Shaping a nanobody against ribosomal protein bS20

A phenylalanine sits on a helical surface rich in lysine and arginine, an oily ring amid positive charges. It marks the site addressed here on the target, the bacterial small ribosomal subunit protein bS20.

Target sequence: MARRHKSAMKRMRQEQKRHLRNVSVKSSLKTFAKHVERFVDQKDVSHAETMLRKAMSAFDKAAGKGIIHPNKAARKKAALSRKVHALQRGA

Starting nanobody: EVQLVESGGGLVQAGGSLGLSCSASGLTFRGIYMGWYRQAPGKQREFVARIFDERAIDYADTVKGRFTISRDNAKNTVYLQMNSLKPEDTAVYYCSSLDFYFLDYWGQGTLVTVSS

Structure prediction before any mutation:
């Protein structure tokens, strides 16, 4: 009973840490995406390209760790990539 | 191993100012976001400010116009200048990075107490 109770407490603490990490990662994905779009709107190709690379890496990591569904990551990456590539062609 | 050390906290009266700094070891700040977060007793940690460079800075609505974030990449240091402080700004202040959330890097923080 005591050993089983300790195992349940350990799992609960680990789930809380994972939840907080997942919330933070999802928040960071929103920030990277927001900044890609901001720099596209400002026609700042250099910053848009830099932020796109960071966003692509972050979405891949998040999907790889199961924080977001891989299909959602693929859709978000494709949408951001299209916006930056359109900026590059119009520049 | 990455270590983040916040400093500059203290007791200040409402309307006063205080400057915080955060130094890092085990990494170079260039090319990464750095930010400030805070946690008041009994509340969840909340975003305060973040910086990538001069063109990529965000503030929480509650601190806009009062707080200024800056960085010195040569010193691996990020700063938070806090002006017009209010009692509601009382919290432990932490620095961290969007790029580090997968690694869960947080220091011990620095306490800011704003007395009325």

All structures and binding effects below are computed, and only experiments could confirm them. Numbering runs sequentially along each chain, not by an antibody scheme. Mutations are always in the nanobody, whose binding loops are CDR1, CDR2 and CDR3. Each variant is made from, and compared with, the best design so far, called the reference.

Problem. In CDR2, Arg55 contacts target Phe39, Gln42 and His47 and forms a salt bridge with Asp44. Binder Asp58 pairs with target Lys34 and Arg38 and hydrogen-bonds to His35. What follows from aspartate in place of Arg55 and asparagine in place of Asp58?

Solution. The pair is predicted to be very harmful. No reliable binding pose emerges, plausibly because both mutations remove complementary charges.

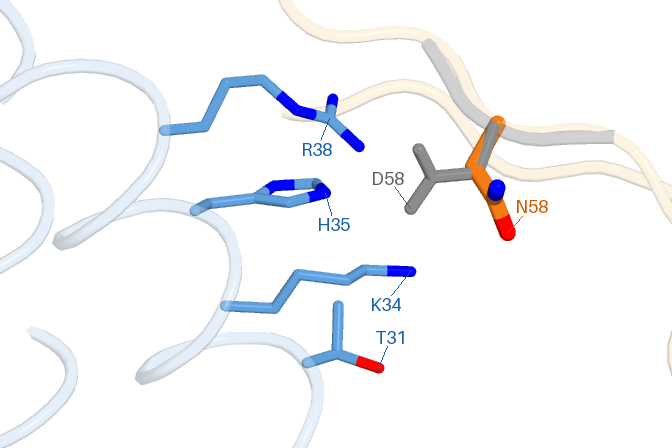
Asparagine (orange) in place of Asp58 (gray), overlaid on the earlier pose, with target Thr31, Lys34, His35 and Arg38 (blue). Throughout, dashed lines are the polar contacts of just the one model drawn; the discussion ignores those that don't recur across predictions.

Problem. What about asparagine in place of Asp58 alone, facing the same target residues?

Solution. This too is predicted to be very harmful, and the pose is again uncertain. Asparagine has nearly the same shape, so the missing negative charge is the likely cause.

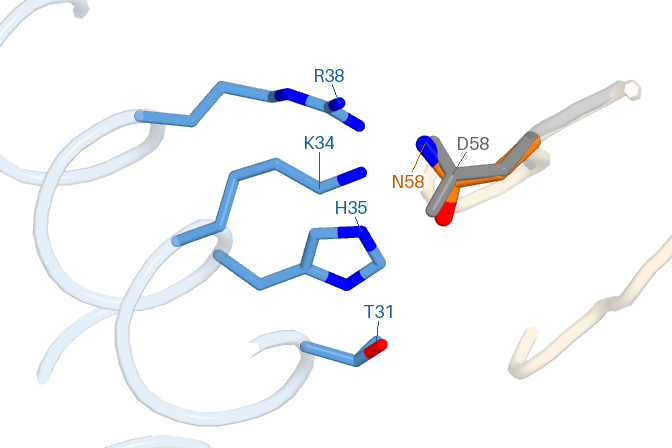
Asparagine in place of Asp58, overlaid on the earlier pose near target Lys34, His35 and Arg38.

Problem. Ile32 in CDR1 only grazes target Lys54. How does leucine in place of Ile32 fare?

Solution. It is predicted to be harmful. Leucine makes the same faint contact, which explains little, though binder Arg55 loses its hydrogen bond to target Gln42.

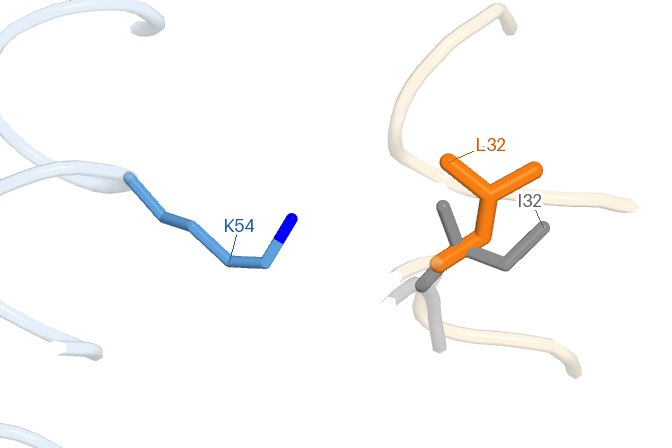
Leucine in place of Ile32, beside target Lys54.

Problem. Tyr101 in CDR3 rests against target Val25 and Ser28. What does aspartate in place of Tyr101 do?

Solution. The mutation is predicted to be helpful, and this variant becomes the reference. Asp101 forms a salt bridge with target Lys61, and the backbone of binder Ile57 gains a hydrogen bond to target Arg38. An acid probably suits this basic surface.

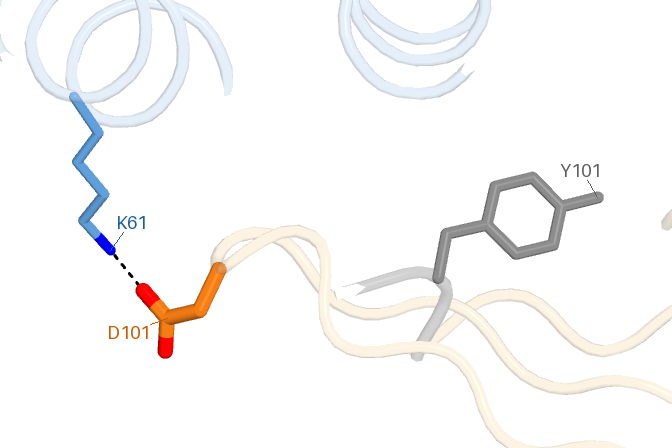
Aspartate in place of Tyr101 near target Lys61, with the old binder overlaid on the new pose.

Problem. Phe102 in CDR3 now touches target Val25, Ser28, Leu29, Ala58 and Ala62. What comes of leucine in place of Phe102?

Solution. The predicted effect is harmful. Leu102 holds no lasting contact, suggesting that in this setting the smaller side chain cannot fill the ring's space.

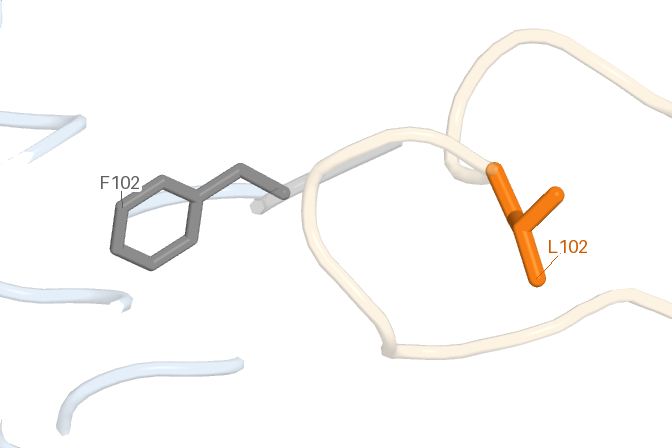
Leucine in place of Phe102, with the old binder overlaid on the new pose and no target residue near enough to draw.

Problem. Ala56 in CDR2 lies against target His35 and Phe39, and Phe100 in CDR3 against target Phe32, Met51 and Lys54. What happens with valine in place of Ala56 and leucine in place of Phe100?

Solution. Together they are predicted to be very harmful. The nanobody has no dependable placement. Crowding at 56 or lost aromatic packing at 100 could be responsible.

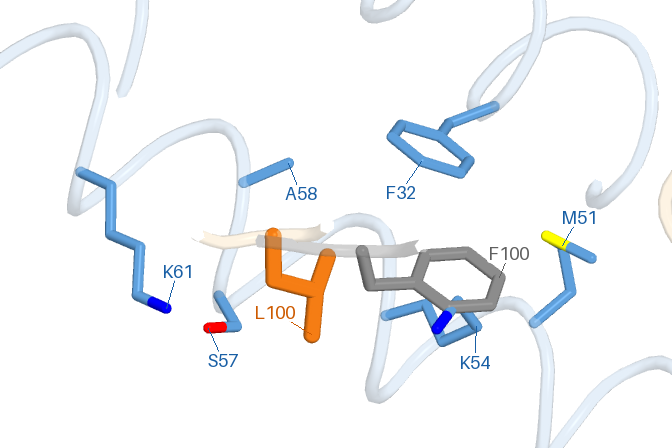
Leucine in place of Phe100, among target residues including Phe32, Met51 and Lys54.

Problem. Tyr33 in CDR1 touches target Thr31 and Phe32 and hydrogen-bonds to His35, while Asp99 in CDR3 brushes target Phe32. How do phenylalanine in place of Tyr33 and glutamate in place of Asp99 fare?

Solution. This variant is predicted to be harmful. Glu99 gains a salt bridge to target Lys54, but Phe33 packs without the hydrogen bond. The pose shifts, taking binder Leu98 and Phe100 off target Phe32. These losses may outweigh the new charge pair.

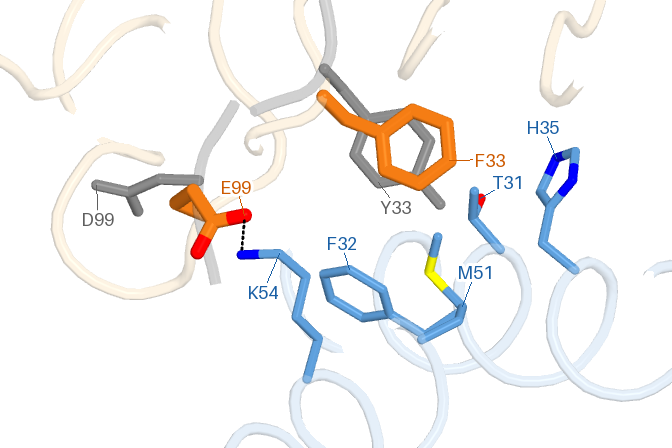
Phenylalanine in place of Tyr33 and glutamate in place of Asp99, with target Phe32, His35 and Lys54.

Problem. Phe102 occupies the patch around target Val25 and Ala62, while Asp104, also in CDR3, has no stable partner. What results from leucine in place of Phe102 and leucine in place of Asp104?

Solution. The combination is predicted to be helpful, and both mutations join Asp101 in the reference. Leu102 contacts target Val25, Lys61 and Ala62, and its backbone hydrogen-bonds to target Arg21, against which Leu104 rests. Framework residues Tyr37 and Arg45 reach target Ser24 and Leu20, respectively. Since Leu102 alone is unfavorable, Leu104 appears to make the difference, perhaps by settling this edge of the nanobody against the helix. It is not tested without Leu102.

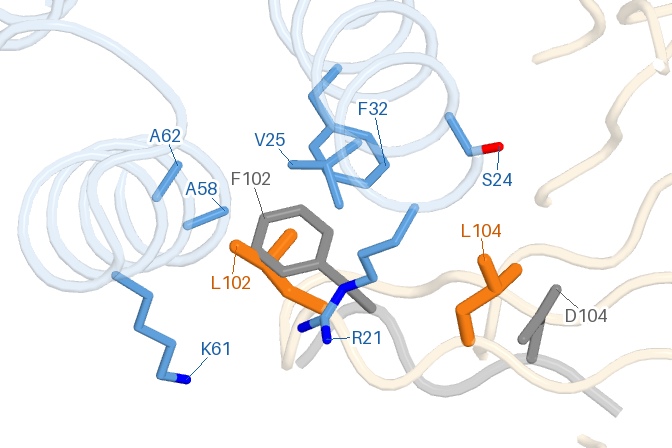
Leucine in place of both Phe102 and Asp104, with target Arg21, Val25, Lys61 and Ala62.

Problem. Ala56 still nestles against target His35 and Phe39. What does isoleucine in place of Ala56 bring?

Solution. A strongly harmful effect is predicted. Ile56 adds contact with target Arg38, but binder Tyr37 and Arg45 lose their partners. The extra bulk may lever the nanobody away elsewhere, which would also fit the earlier valine variant.

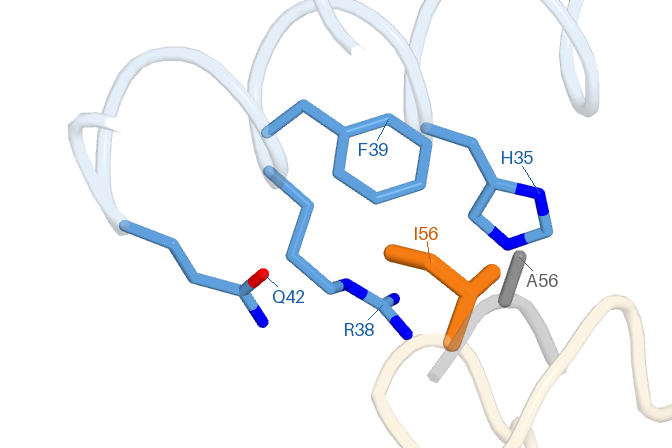
Isoleucine in place of Ala56, with target His35, Arg38, Phe39 and Gln42.

Problem. Asp58 now hydrogen-bonds to target Thr31 and pairs with Lys34, while Asp99 skims target Phe32. What about leucine in place of Asp58 and isoleucine in place of Asp99?

Solution. These mutations are predicted to be very harmful, leaving no trustworthy pose. Losing the charge at 58 may suffice, so the role of Ile99 is unclear.

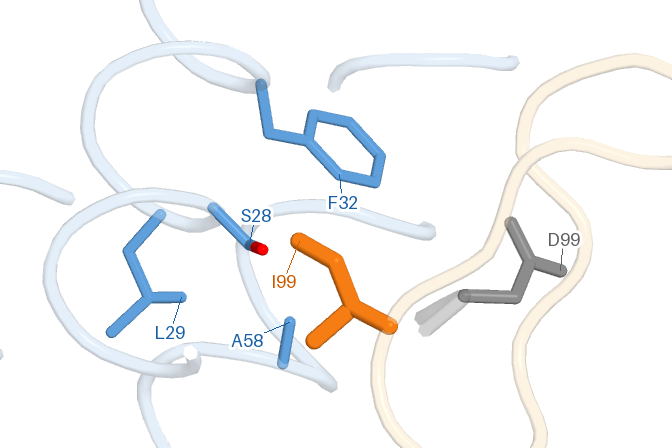
Isoleucine in place of Asp99, with target Ser28, Leu29, Phe32 and Ala58.

Problem. Arg50 in CDR2 hydrogen-bonds to target Ser27, Ser28 and Thr31. Binder Phe100 lies among target Phe32, Met51, Lys54, Ala55 and Ala58. What follows from lysine in place of Arg50 and tyrosine in place of Phe100?

Solution. The pair is predicted to be highly harmful. Lys50 bonds only to target Ser28, and Tyr100 misses target Met51 and Ala58. Lysine lacks arginine's broad array of hydrogen-bond donors, and a hydroxyl may fit the oily patch poorly. Either could contribute.

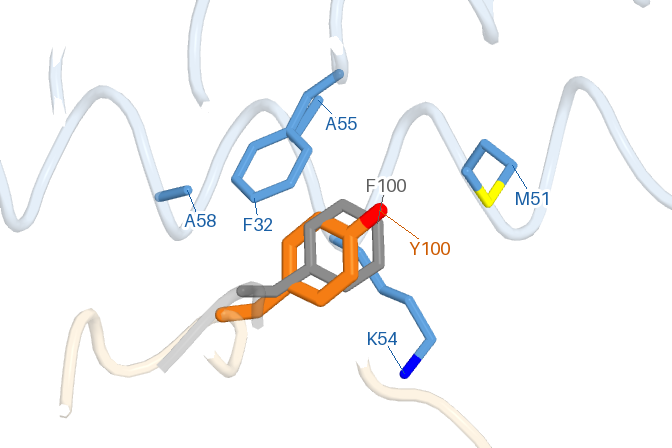
Tyrosine in place of Phe100, with target Phe32, Met51, Lys54, Ala55 and Ala58.

Problem. Leu104 leans on target Arg21. How does glutamate in place of Leu104 fare?

Solution. It is predicted to be very harmful. Glu104 hydrogen-bonds to target Ser24 instead of pairing with the arginine, and binder Tyr37 and Arg45 lose their contacts. Nonpolar packing seems to matter more here than opposite charge.

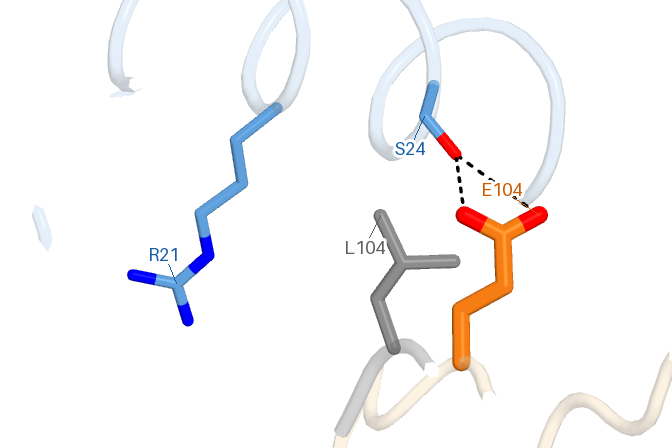
Glutamate in place of Leu104, with target Arg21 and Ser24.

Problem. Phe100 fills the patch around target Phe32 and Met51, while Asp101 now only brushes target Lys61. What happens with methionine in place of Phe100 and glutamine in place of Asp101?

Solution. The change is predicted to be harmful. Met100 merely grazes target Lys61, and Gln101 target Lys61 and Lys65. Loss of the ring's packing is a likely reason, though the lost charge may also count.

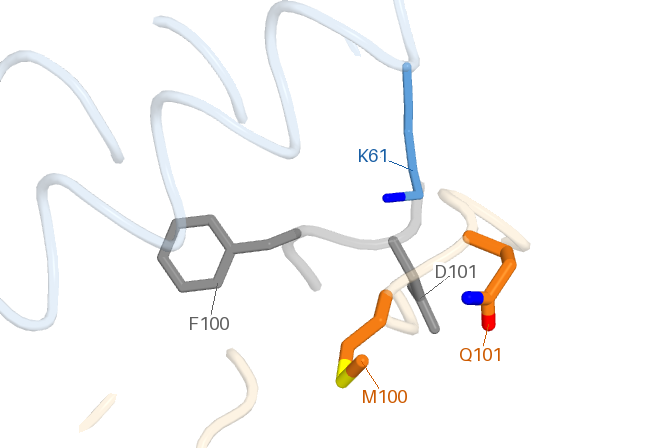
Methionine in place of Phe100 and glutamine in place of Asp101 near target Lys61, with the old binder overlaid on the new pose.

Problem. Gly31 in CDR1 scarcely reaches target Lys54. What does asparagine in place of Gly31 do?

Solution. A harmful effect is predicted. Asn31 hydrogen-bonds to that lysine, but packing elsewhere on target Ser24, Phe39 and Met51 diminishes, probably costing more than the bond returns.

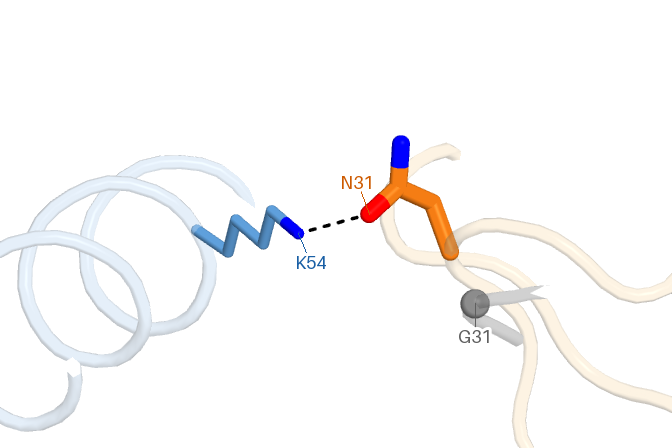
Asparagine in place of Gly31, beside target Lys54.

Problem. In this reference, Asp58 engages target Thr31 and Lys34 but no longer Arg38. How does asparagine in place of Asp58 fare now?

Solution. Once more it is predicted to be very harmful. Asn58 hydrogen-bonds to target Thr31 and Lys34, which apparently cannot replace the salt bridge.

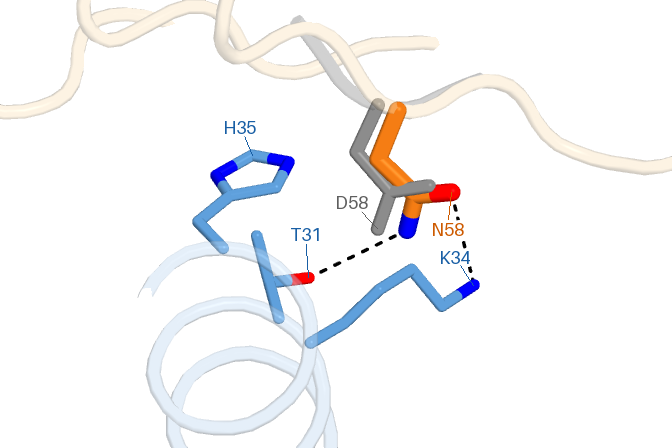
Asparagine in place of Asp58, with target Thr31, Lys34 and His35.

Problem. With Leu104 lying against target Arg21, what comes of isoleucine in place of Leu104?

Solution. The swap is predicted to be strongly harmful. Ile104 touches target Ser24 instead, and binder Arg50 loses contacts with target Ser27. Isoleucine branches nearer the backbone, so shape probably matters as well as oiliness.

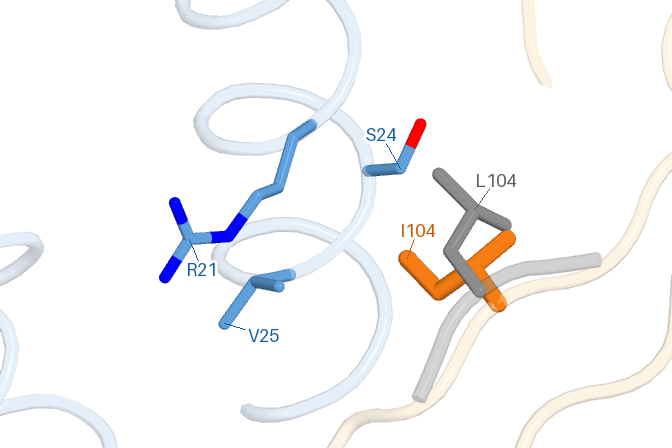
Isoleucine in place of Leu104, with target Arg21, Ser24 and Val25.

Problem. Tyr33 sits against target Thr31, Phe32 and Met51 and hydrogen-bonds to His35. What about arginine in place of Tyr33?

Solution. Arginine is predicted to be very harmful. No convincing pose remains, perhaps because a flexible positive side chain replaces a well-seated ring facing an already basic target.

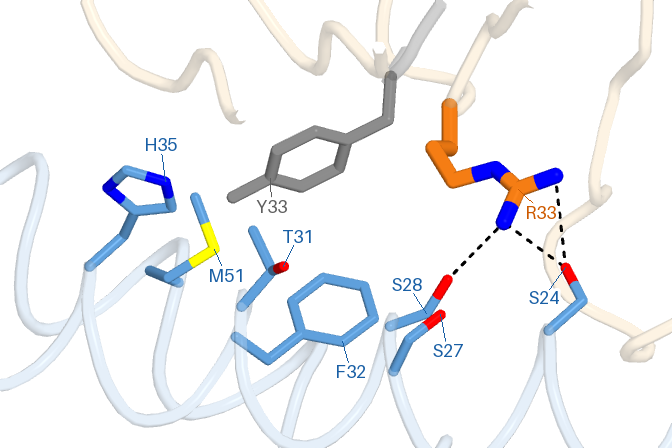
Arginine in place of Tyr33, among target residues including Thr31, Phe32, His35 and Met51.

Problem. Arg55 touches target Phe39 and pairs with Asp44, and Phe100 retains its patch around target Phe32. What results from asparagine in place of Arg55 and tyrosine in place of Phe100?

Solution. Together they are predicted to be harmful. Asn55 keeps contact with target Phe39 but loses the salt bridge, and Tyr100 again misses target Met51 and Ala58. Either loss could explain the result.

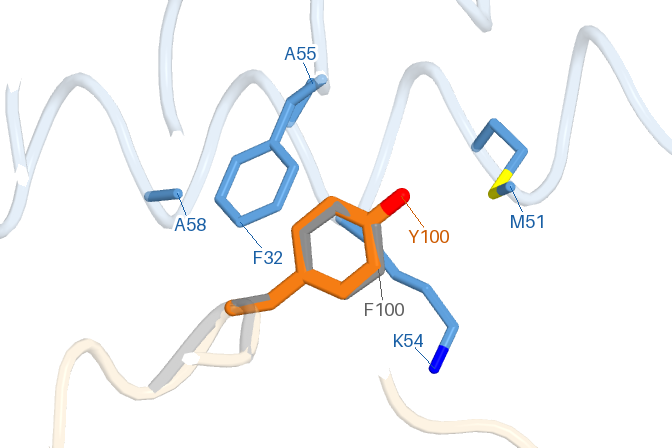
Tyrosine in place of Phe100, beside target Phe32, Met51, Lys54, Ala55 and Ala58.

The best design overall has aspartate in place of Tyr101 and leucine in place of both Phe102 and Asp104. It is predicted to be far better than the start, with a confidently modelled interface.

Final nanobody: EVQLVESGGGLVQAGGSLGLSCSASGLTFRGIYMGWYRQAPGKQREFVARIFDERAIDYADTVKGRFTISRDNAKNTVYLQMNSLKPEDTAVYYCSSLDFDLLLYWGQGTLVTVSS

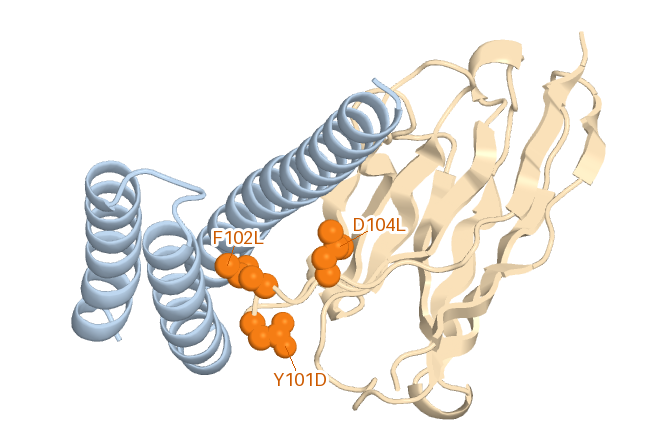
The final complex, with the target pale blue, the nanobody pale orange and side chains that differ from the start as orange spheres.

The predictions favor a binder that surrounds target Phe32 and Met51 with the rings of Tyr33 and Phe100, with the tyrosine also bonding to target His35. In CDR2 they favor a negative charge at 58 facing target Lys34, a small residue at 56, arginine at 50 along target Ser27, Ser28 and Thr31, and arginine at 55 beside target Asp44. The evidence for positions 50, 55 and 100 comes only from paired mutations. In CDR3 they favor aspartate at 101 near target Lys61, and leucine at 102 when accompanied by leucine at 104 against target Arg21.

They disfavor neutralizing binder position 58, enlarging 56, putting arginine at 33, and using glutamate or isoleucine at 104. Even the lightly engaged Gly31 and Ile32 are preferred to the replacements tried. A new hydrogen bond or salt bridge is not enough to improve predicted binding, since its worth depends on what happens across the rest of the interface.